Minibinder design against an ACT domain-containing protein from Bacteroidales

Target sequence: MDKDILFPRSTDASSLMVACRPQDYSASVIARAVEDCGAHVINLNVLASHTSHGDVQVALRIDRRNPVPAARSLRRFGYEVVEIDAPEADDPYAEQARSRANELLRYLEI

Starting binder sequence: SREEAERAVRILYEYVKRNPDISLIEIQIIFDYLEKNYGPEFDRAVEEKAEKDRDLADSLFLYELERKKQQ

This is the structural model for those sequences.
């Protein structure tokens, strides 16, 4: 099985890991939560391993570089967001993000 | 001080609430600053307020995820 076909590399994507009780798992609801914020699911994979608490883990890859809006939506739908990851530094949004963060931090010093 | 930490929690909460598309890079920079300057007092304030306020917990979960990565 060619992993590059199943898991294509893209700089316009990001990843999330969510968890829920087995009885609460629903691929359609998870996909709806992601797409409610305007993103699209590229991959949805239910992991074979469970958390130490017995929860199902679902790995998601979505077509947004910033996974934060999708993570927020997933939490609103009742899923625990366990991990989020985004493209590495040196992308064009990094400097803008640093500038906005520094402006907020100056405001906090007051 | 605890008062400064609680003010920082409120300001961060309002910022995240107004910026639903805040980036992970932004969160990481903010986390690094707050851990460096307020450390355990800020962490405590977030935990206490998040237990009492579901809306605040939903707004600051990104900060909590970043803190867990550092452990």
């Amino acid at each position: 099985m060619d992993k590059d076909i199943l898991f294509p590399r893209s700089t316009d994507a990001s990843s999330l890991m969510v968890a829920c009780r087995p009885q609460d798992y629903s691929a359609s609801v998870i996909a709806r939560a992601v797409e409610d914020c305007g993103a699209h699911v590229i991959n949805l994979n239910v992991l074979a391993s469970h958390t130490s608490h017995g929860d199902v883990q679902v790995a998601l890859r979505i077509d947004r570089r910033n996974p934060v809006p999708a993570a927020r939506s997933l939490r609103r739908f009742g899923y625990e967001v366990v991990e989020i990851d985004a493209p590495e530094a040196d992308d064009p949004y990094a400097e803008q993000a640093r500038s906005r963060a520094n402006e907020l931090l100056r405001y906090l010093e007051i | 001080s605890r008062e400064e930490a609680e003010r920082a929690v409120r300001i961060l909460y309002e910022y995240v609430k107004r910026n639903p598309d805040i980036s992970l890079i932004e969160i990481q920079i903010i986390f690094d600053y707050l851990e460096k300057n307020y450390g355990p007092e800020f962490d405590r304030a977030v935990e206490e307020k998040a237990e009492k306020d579901r809306d605040l917990a939903d707004s600051l979960f990104l900060y909590e995820l970043e803190r867990k990565k550092q452990q």

The site has two parts. The target's C-terminal stretch, from Ala94 to Ile110, is mostly helical and offers alanines, leucines and Arg100 to helices 1 and 2 of the 71-residue binder. A second target helix, carrying Val68, Arg72 and Arg75, and the strand from Val81 to Asp85 meet binder helix 4. The loop after binder helix 1 forms backbone hydrogen bonds with target Asn66. All structures and binding effects here are computed, not measured, and would need experiments to confirm them.

In trial 1, swapping Leu62→His into the starting design impairs predicted binding. Binder Leu62, in helix 4, rests against target Val68, and the variant cannot be placed on the target with confidence. A polar imidazole is probably a poor partner for valine's methyl groups. The starting design remains the best design so far.

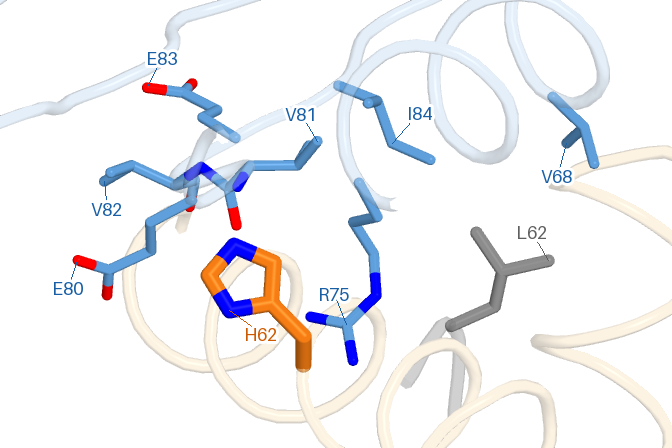
Leu62→His laid onto the earlier pose near target Val68, Val81 and Ile84, with the old side chain gray, the new one orange and target residues blue. Dashes in these pictures mark polar contacts in a single prediction; the text goes by what most predictions agree on, which may be fewer bonds.

With Tyr15→His, Ile29→Met and Arg54→Trp in trial 2, predicted binding weakens sharply. Binder Tyr15 lies against target Leu104, binder Ile29 against target Arg98 and Ala101, and binder Arg54 only grazes target Arg75. The variant has no reliable placement. Disturbed packing along the target's C-terminal helix is plausible, but no single edit can be blamed, and all are dropped.

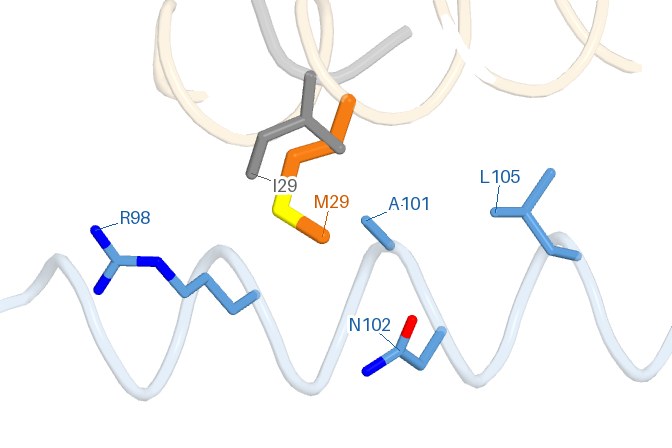
Ile29→Met beside target Arg98, Ala101, Asn102 and Leu105.

Modelling says that Arg7→Lys, trial 3, leaves the interface about as strong as before. The arginine, in binder helix 1, touches target Ile110, whereas lysine keeps the charge but finds no lasting partner. That contact seems to contribute little. The edit is not carried forward.

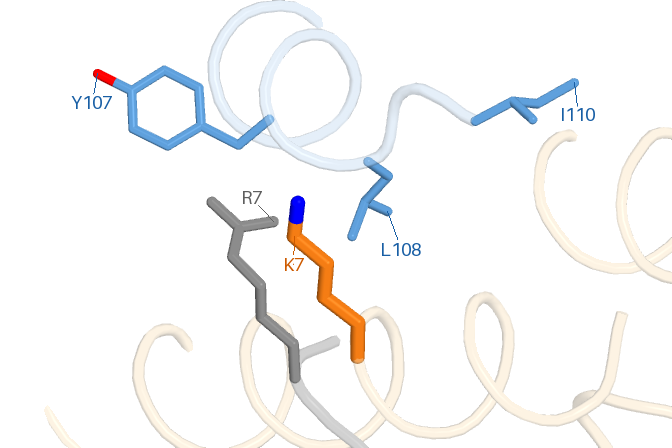
Arg7→Lys near target Tyr107, Leu108 and Ile110.

Against the best design so far, Ile29→Ala in trial 4 is predicted to be far worse. Alanine removes most of the helix 2 side chain that covers target Arg98 and Ala101, and the binder's position becomes uncertain. The small target alanine probably leaves a hollow that takes a larger nonpolar group to fill. Binder Ile29 stays.

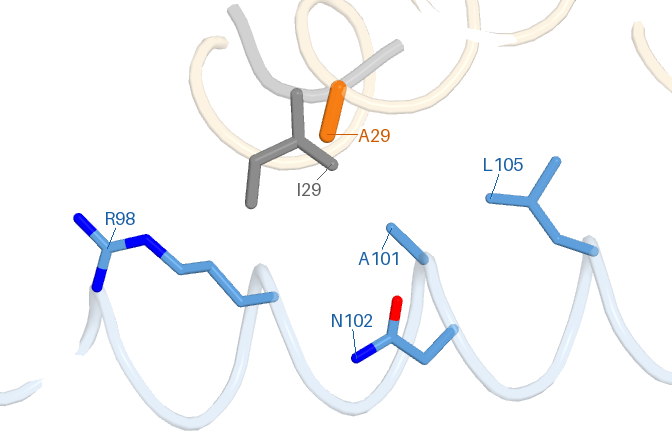
Ile29→Ala facing target Arg98, Ala101, Asn102 and Leu105.

Swapped in for trial 5, Arg54→Gln greatly boosts predicted binding. Both side chains merely brush target Arg75 from helix 4, so the gain may come from removing a positive charge near another. Elsewhere, binder Tyr15 gains a hydrogen bond to target Arg100, and binder Ile30 and Asp58 reach target Ala101 and Arg72, respectively. Binder Leu24 leaves target Asp85 and Ala86, and binder Phe61 leaves target Ala71. This becomes the best design so far.

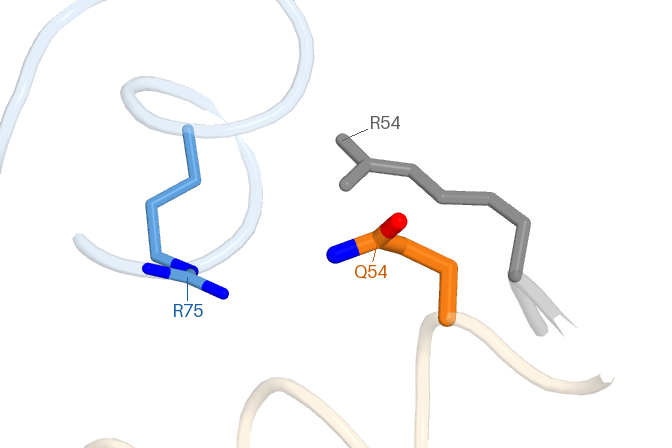
Arg54→Gln near target Arg75, with the old binder laid onto the new pose.

With Ile29→Trp and Phe61→Asn in trial 6, computed binding falls steeply. Binder Ile29 fits against target Arg98 and Ala101, and binder Phe61, in helix 4, against target Arg75 and Val81. No dependable complex emerges. Tryptophan may overfill the first spot, or asparagine may be too polar for the second. Both edits are discarded.

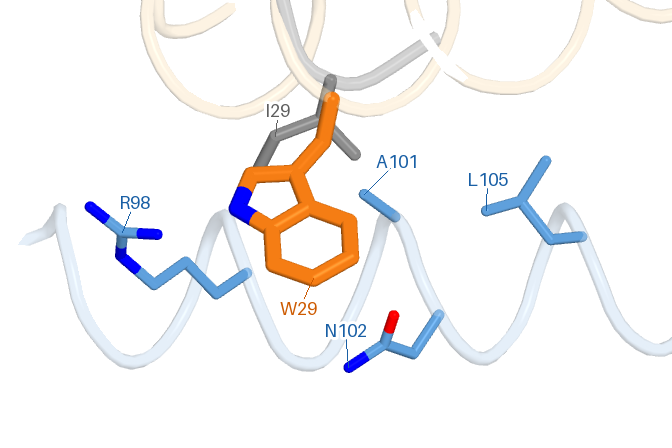
Ile29→Trp beside target Arg98, Ala101, Asn102 and Leu105.

In trial 7, modelling says that Glu41→Asp greatly weakens the interface. Binder Glu41, in helix 3, has no persistent contact with the target, so contacts do not explain the result or the variant's uncertain placement. Aspartate is less favorable in helices and might unsettle the fold. The glutamate is kept.

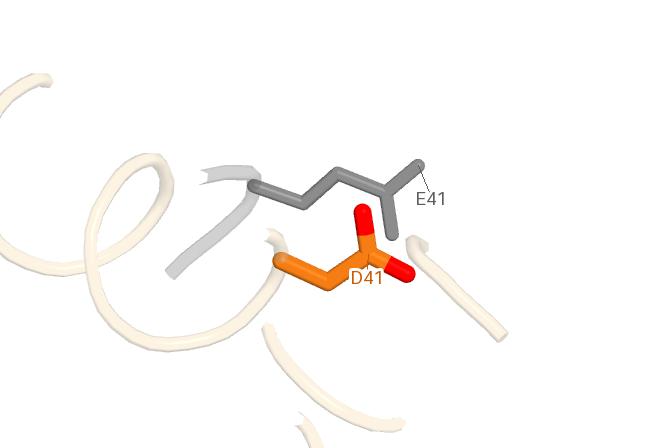
Glu41→Asp in the binder, with no target residue close enough to draw.

Compared with the best design so far, Glu26→Arg with Ser59→Ala in trial 8 is predicted to be much worse. Binder Glu26, in helix 2, lies along target Ala97 and Ala101 and forms a salt bridge with target Arg100, while binder Ser59, in helix 4, has no regular partner. How the variant sits is unclear. Replacing attraction with repulsion is a likely cause, although the edits are not tested separately. Neither is kept.

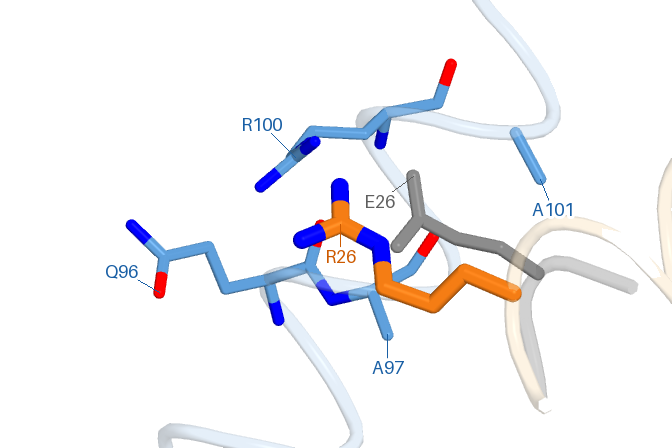
Glu26→Arg laid onto the earlier pose near target Ala97, Arg100 and Ala101.

Introduced in trial 9, Tyr15→Trp severely impairs predicted binding. The tyrosine, in binder helix 1, leans on target Leu104 and hydrogen-bonds to target Arg100. Tryptophan lacks the hydroxyl and has a larger ring system, which may not fit there. The variant finds no convincing position and is set aside.

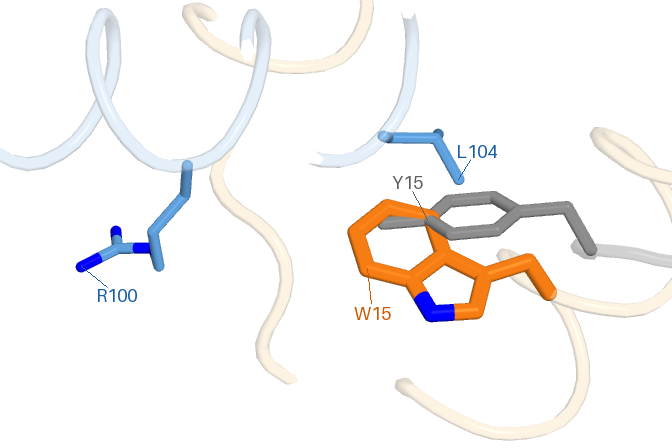
Tyr15→Trp near target Arg100 and Leu104.

With Ala57→Glu and Leu65→Tyr in trial 10, modelled binding weakens greatly. In binder helix 4, Ala57 hardly reaches target Arg75, while Leu65 sits on the target strand at Val82 and Glu83. The new contacts cannot be read with confidence. A rigid ring may suit the strand less well than leucine, though the glutamate could also contribute. Both edits are dropped.

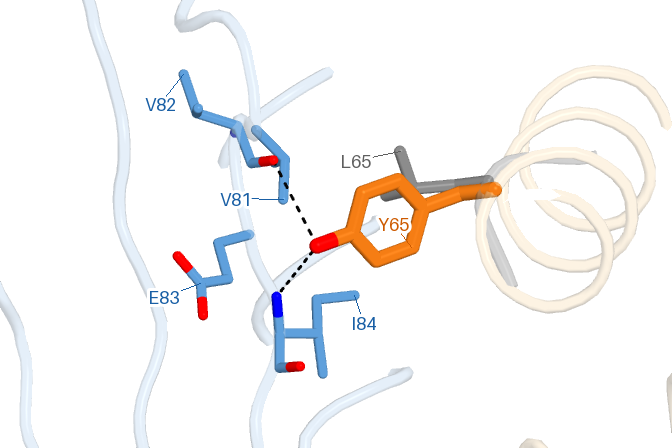
Leu65→Tyr beside target Val81, Val82, Glu83 and Ile84.

Modelling says that Leu24→Glu with Glu66→Leu, trial 11, leaves the interface far weaker. Binder Leu24, in helix 2, nestles against target Val68 and Ile84, whereas glutamate hydrogen-bonds to target Tyr93 instead. The new binder Leu66, in helix 4, meets target Ile84 and Asp85, but binder Pro20 and Asp21 lose their backbone hydrogen bonds to target Arg72 and Asn66. The added contacts apparently do not make up for a lost nonpolar anchor and a loosened loop. The pair is not retained.

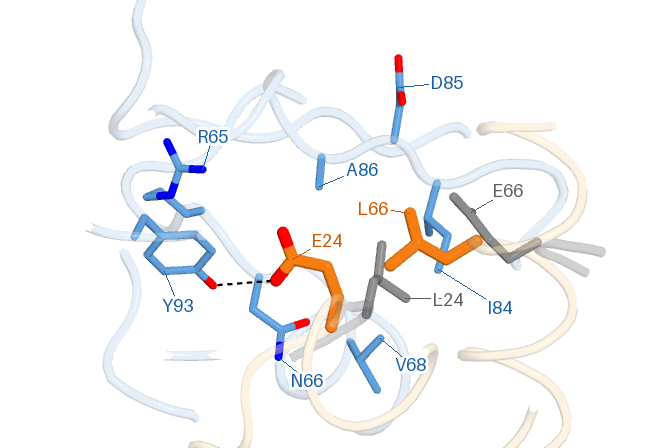
Leu24→Glu and Glu66→Leu near target Asn66, Val68, Ile84, Asp85 and Tyr93.

Against the best design so far, Ser59→Val with Phe61→Val in trial 12 is predicted to be better. Binder position 59 has no lasting target partner before or after. Binder Val61 still touches target Arg75 but gives up target Val81, and binder Leu65 leaves target Glu83. The contacts do not account for the gain, which might reflect how helix 4 settles. Both edits are carried forward.

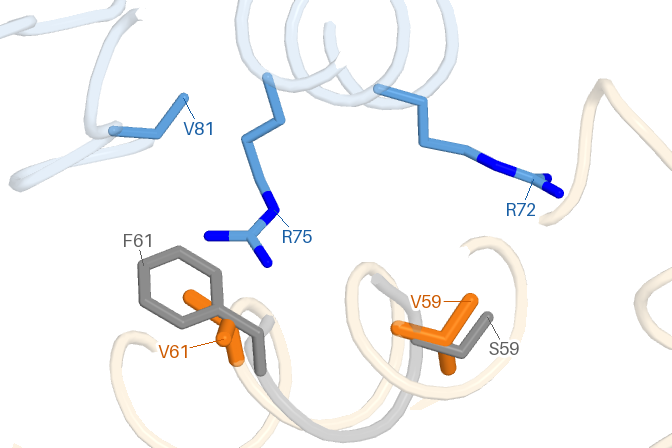
Phe61→Val and Ser59→Val near target Arg72, Arg75 and Val81.

Swapped in together for trial 13, Glu4→Gln, Tyr33→Lys and Asn37→Lys boost predicted binding. Binder position 4 stays out of the interface. In binder helix 2, Lys33 keeps the tyrosine's contact with target Leu105 but not its hydrogen bond to target Glu109. Binder Lys37 reaches target Ile110, as the asparagine did not, and binder Leu34 joins it. Binder Val16 and Asn19 also gain backbone hydrogen bonds to target Arg72. The lysines' long stems and positive tips may suit the target's nonpolar and acidic tail, though no edit is isolated. All three enter the best design so far.

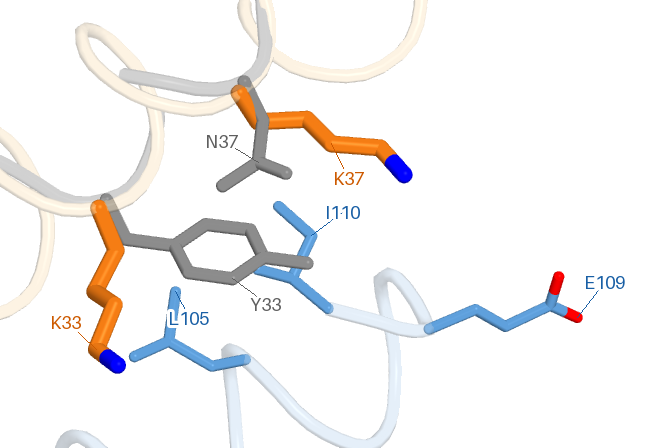
Tyr33→Lys and Asn37→Lys near target Leu105, Glu109 and Ile110.

With Tyr15→Phe, Leu62→Phe and Leu65→Asn in trial 14, expected binding drops sharply. Binder Tyr15 covers target Leu104, binder Leu62 target Val68, Ala71 and Ile84, and binder Leu65 target Val81, Val82 and Ile84. The variant's arrangement is unresolved. Enlarging one leucine and making the other polar could spoil this hydrophobic patch, but the effects cannot be separated. None is kept.

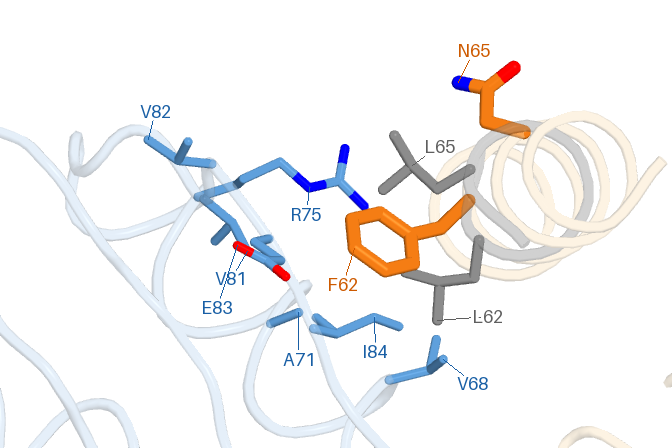
Leu62→Phe and Leu65→Asn near target Val68, Ala71, Val81, Val82 and Ile84.

In trial 15, modelling says that Val59→Trp greatly weakens the interface. The valine only skims target Arg72, while tryptophan reaches target Val68. Binder Ile27 loses its own contact with that residue, and binder Val16 and Asn19 lose their backbone bonds to target Arg72. The large ring seems to wedge established partners apart, and valine stays.

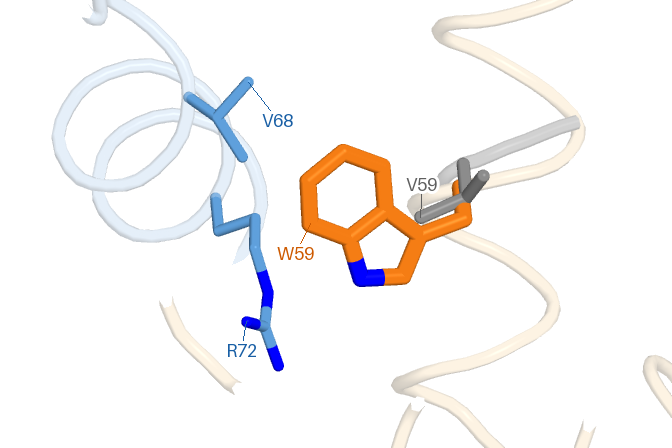
Val59→Trp near target Val68 and Arg72.

Relative to the best design so far, Lys33→Trp with Asp58→Lys in trial 16 is computed to be far worse. Binder Lys33 lies against target Leu105, and binder Asp58, in helix 4, forms a salt bridge with target Arg75. The variant cannot be positioned reliably. Lysine at 58 would probably repel the arginine, and bulk at 33 may add to the cost. Both edits are dropped.

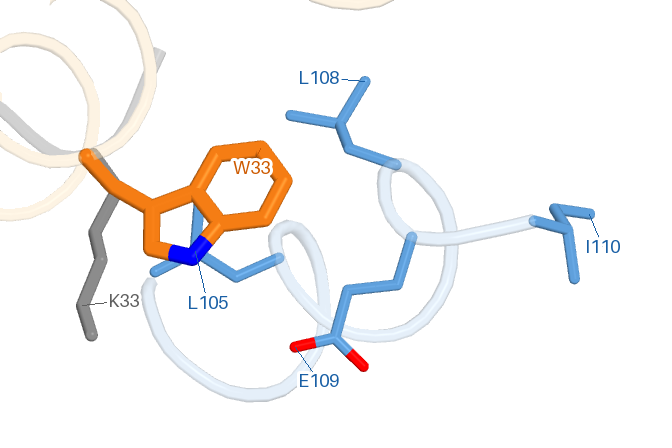
Lys33→Trp near target Leu105, Leu108, Glu109 and Ile110.

Introduced in trial 17, Glu26→Asp, Lys37→Met and Leu62→Trp severely impair predicted binding. They alter the salt bridge to target Arg100, the contact with target Ile110 and the packing against target Val68, Ala71 and Ile84, respectively, and no trustworthy complex results. A shorter acid or crowding at binder position 62 could be responsible. The set is discarded.

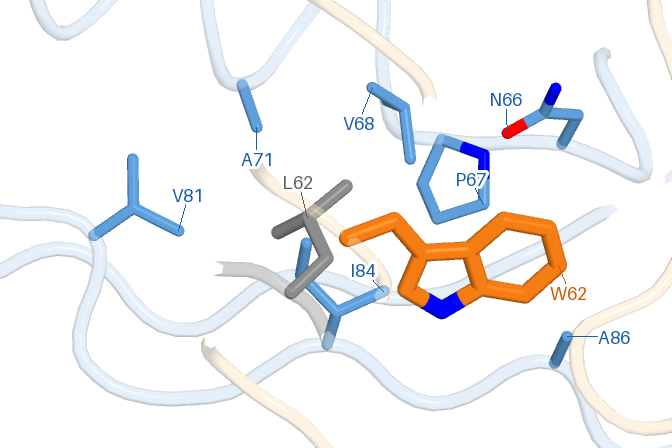
Leu62→Trp near target Val68, Ala71, Val81 and Ile84.

With Asp21→Phe and Ile25→Leu in trial 18, predicted binding holds roughly steady. Binder loop position 21 keeps its backbone bond to target Asn66 and trades a salt bridge with target Arg100 for contact with target Pro69. In binder helix 2, Leu25 retains target Ala94 and Ala97 and adds Arg98, while binder Pro20 loses its backbone bond to target Arg72. Gains and losses may cancel, and the edits are not adopted.

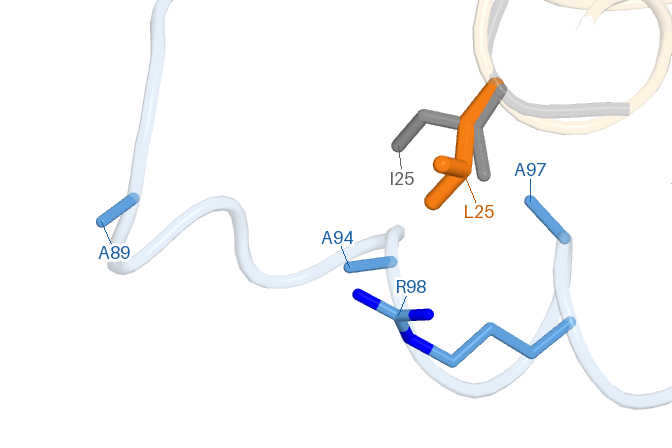
Ile25→Leu near target Ala89, Ala94, Ala97 and Arg98.

Modelling says that Leu34→Val with Val59→Asp, trial 19, makes the interface much weaker. Binder Leu34, in helix 2, spans target Leu108 and Ile110, while binder Val59 just grazes target Arg72. The variant's placement is doubtful. Valine may be too short to reach the target's tail, or aspartate may destabilize helix 4. Neither edit is kept.

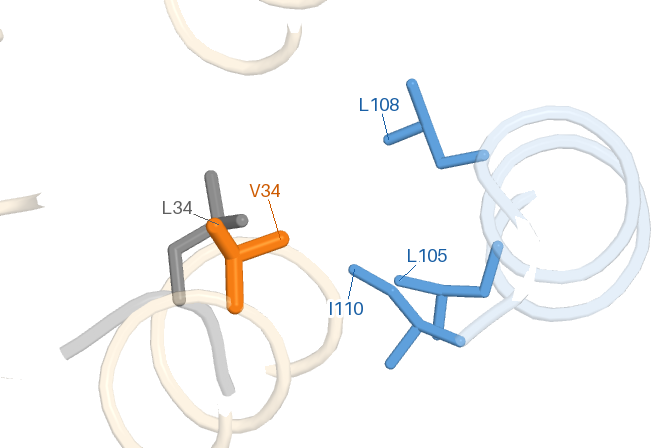
Leu34→Val near target Leu105, Leu108 and Ile110.

The best design overall is that of trial 13, carrying Glu4→Gln, Tyr33→Lys, Asn37→Lys, Arg54→Gln, Ser59→Val and Phe61→Val. It is predicted to bind far better than the starting design, with a confidently modelled interface.

Final binder sequence: SREQAERAVRILYEYVKRNPDISLIEIQIIFDKLEKKYGPEFDRAVEEKAEKDQDLADVLVLYELERKKQQ

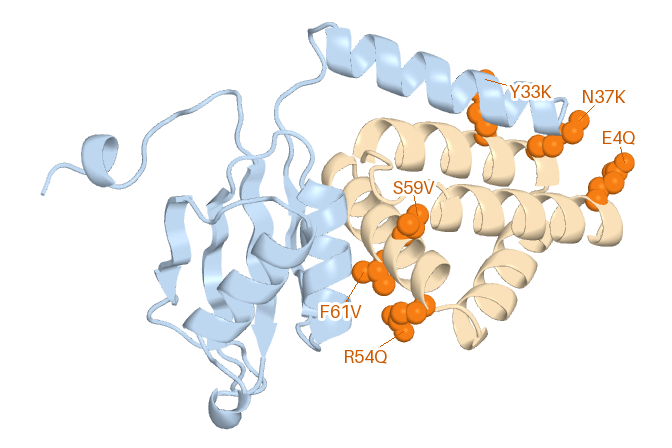
The final complex, with the target pale blue, the binder pale orange and side chains that differ from the start as orange spheres.

The predictions favor medium-sized aliphatic side chains on both parts of the site. Binder Ile25, Ile29, Ile30 and Leu34 follow the target's C-terminal stretch alongside Ile11 and Tyr15, while binder Leu24, Leu62 and Leu65 cover the patch around target Val68 and Ile84. They also favor acids facing the target's arginines, as with binder Glu26 at target Arg100 and binder Asp58 at target Arg75, and neutral glutamine over arginine at binder position 54. Lysines at 33 and 37 and valines at 59 and 61 are favored only as tested, in combination.

The predictions argue against tryptophan at binder positions 15 and 59, alanine at 29, histidine at 62 and aspartate at 41. Less directly, they argue against positive charges at 26 and 58, polar or aromatic replacements for the interface leucines, and new contacts that cost the backbone hydrogen bonds to target Asn66 and Arg72.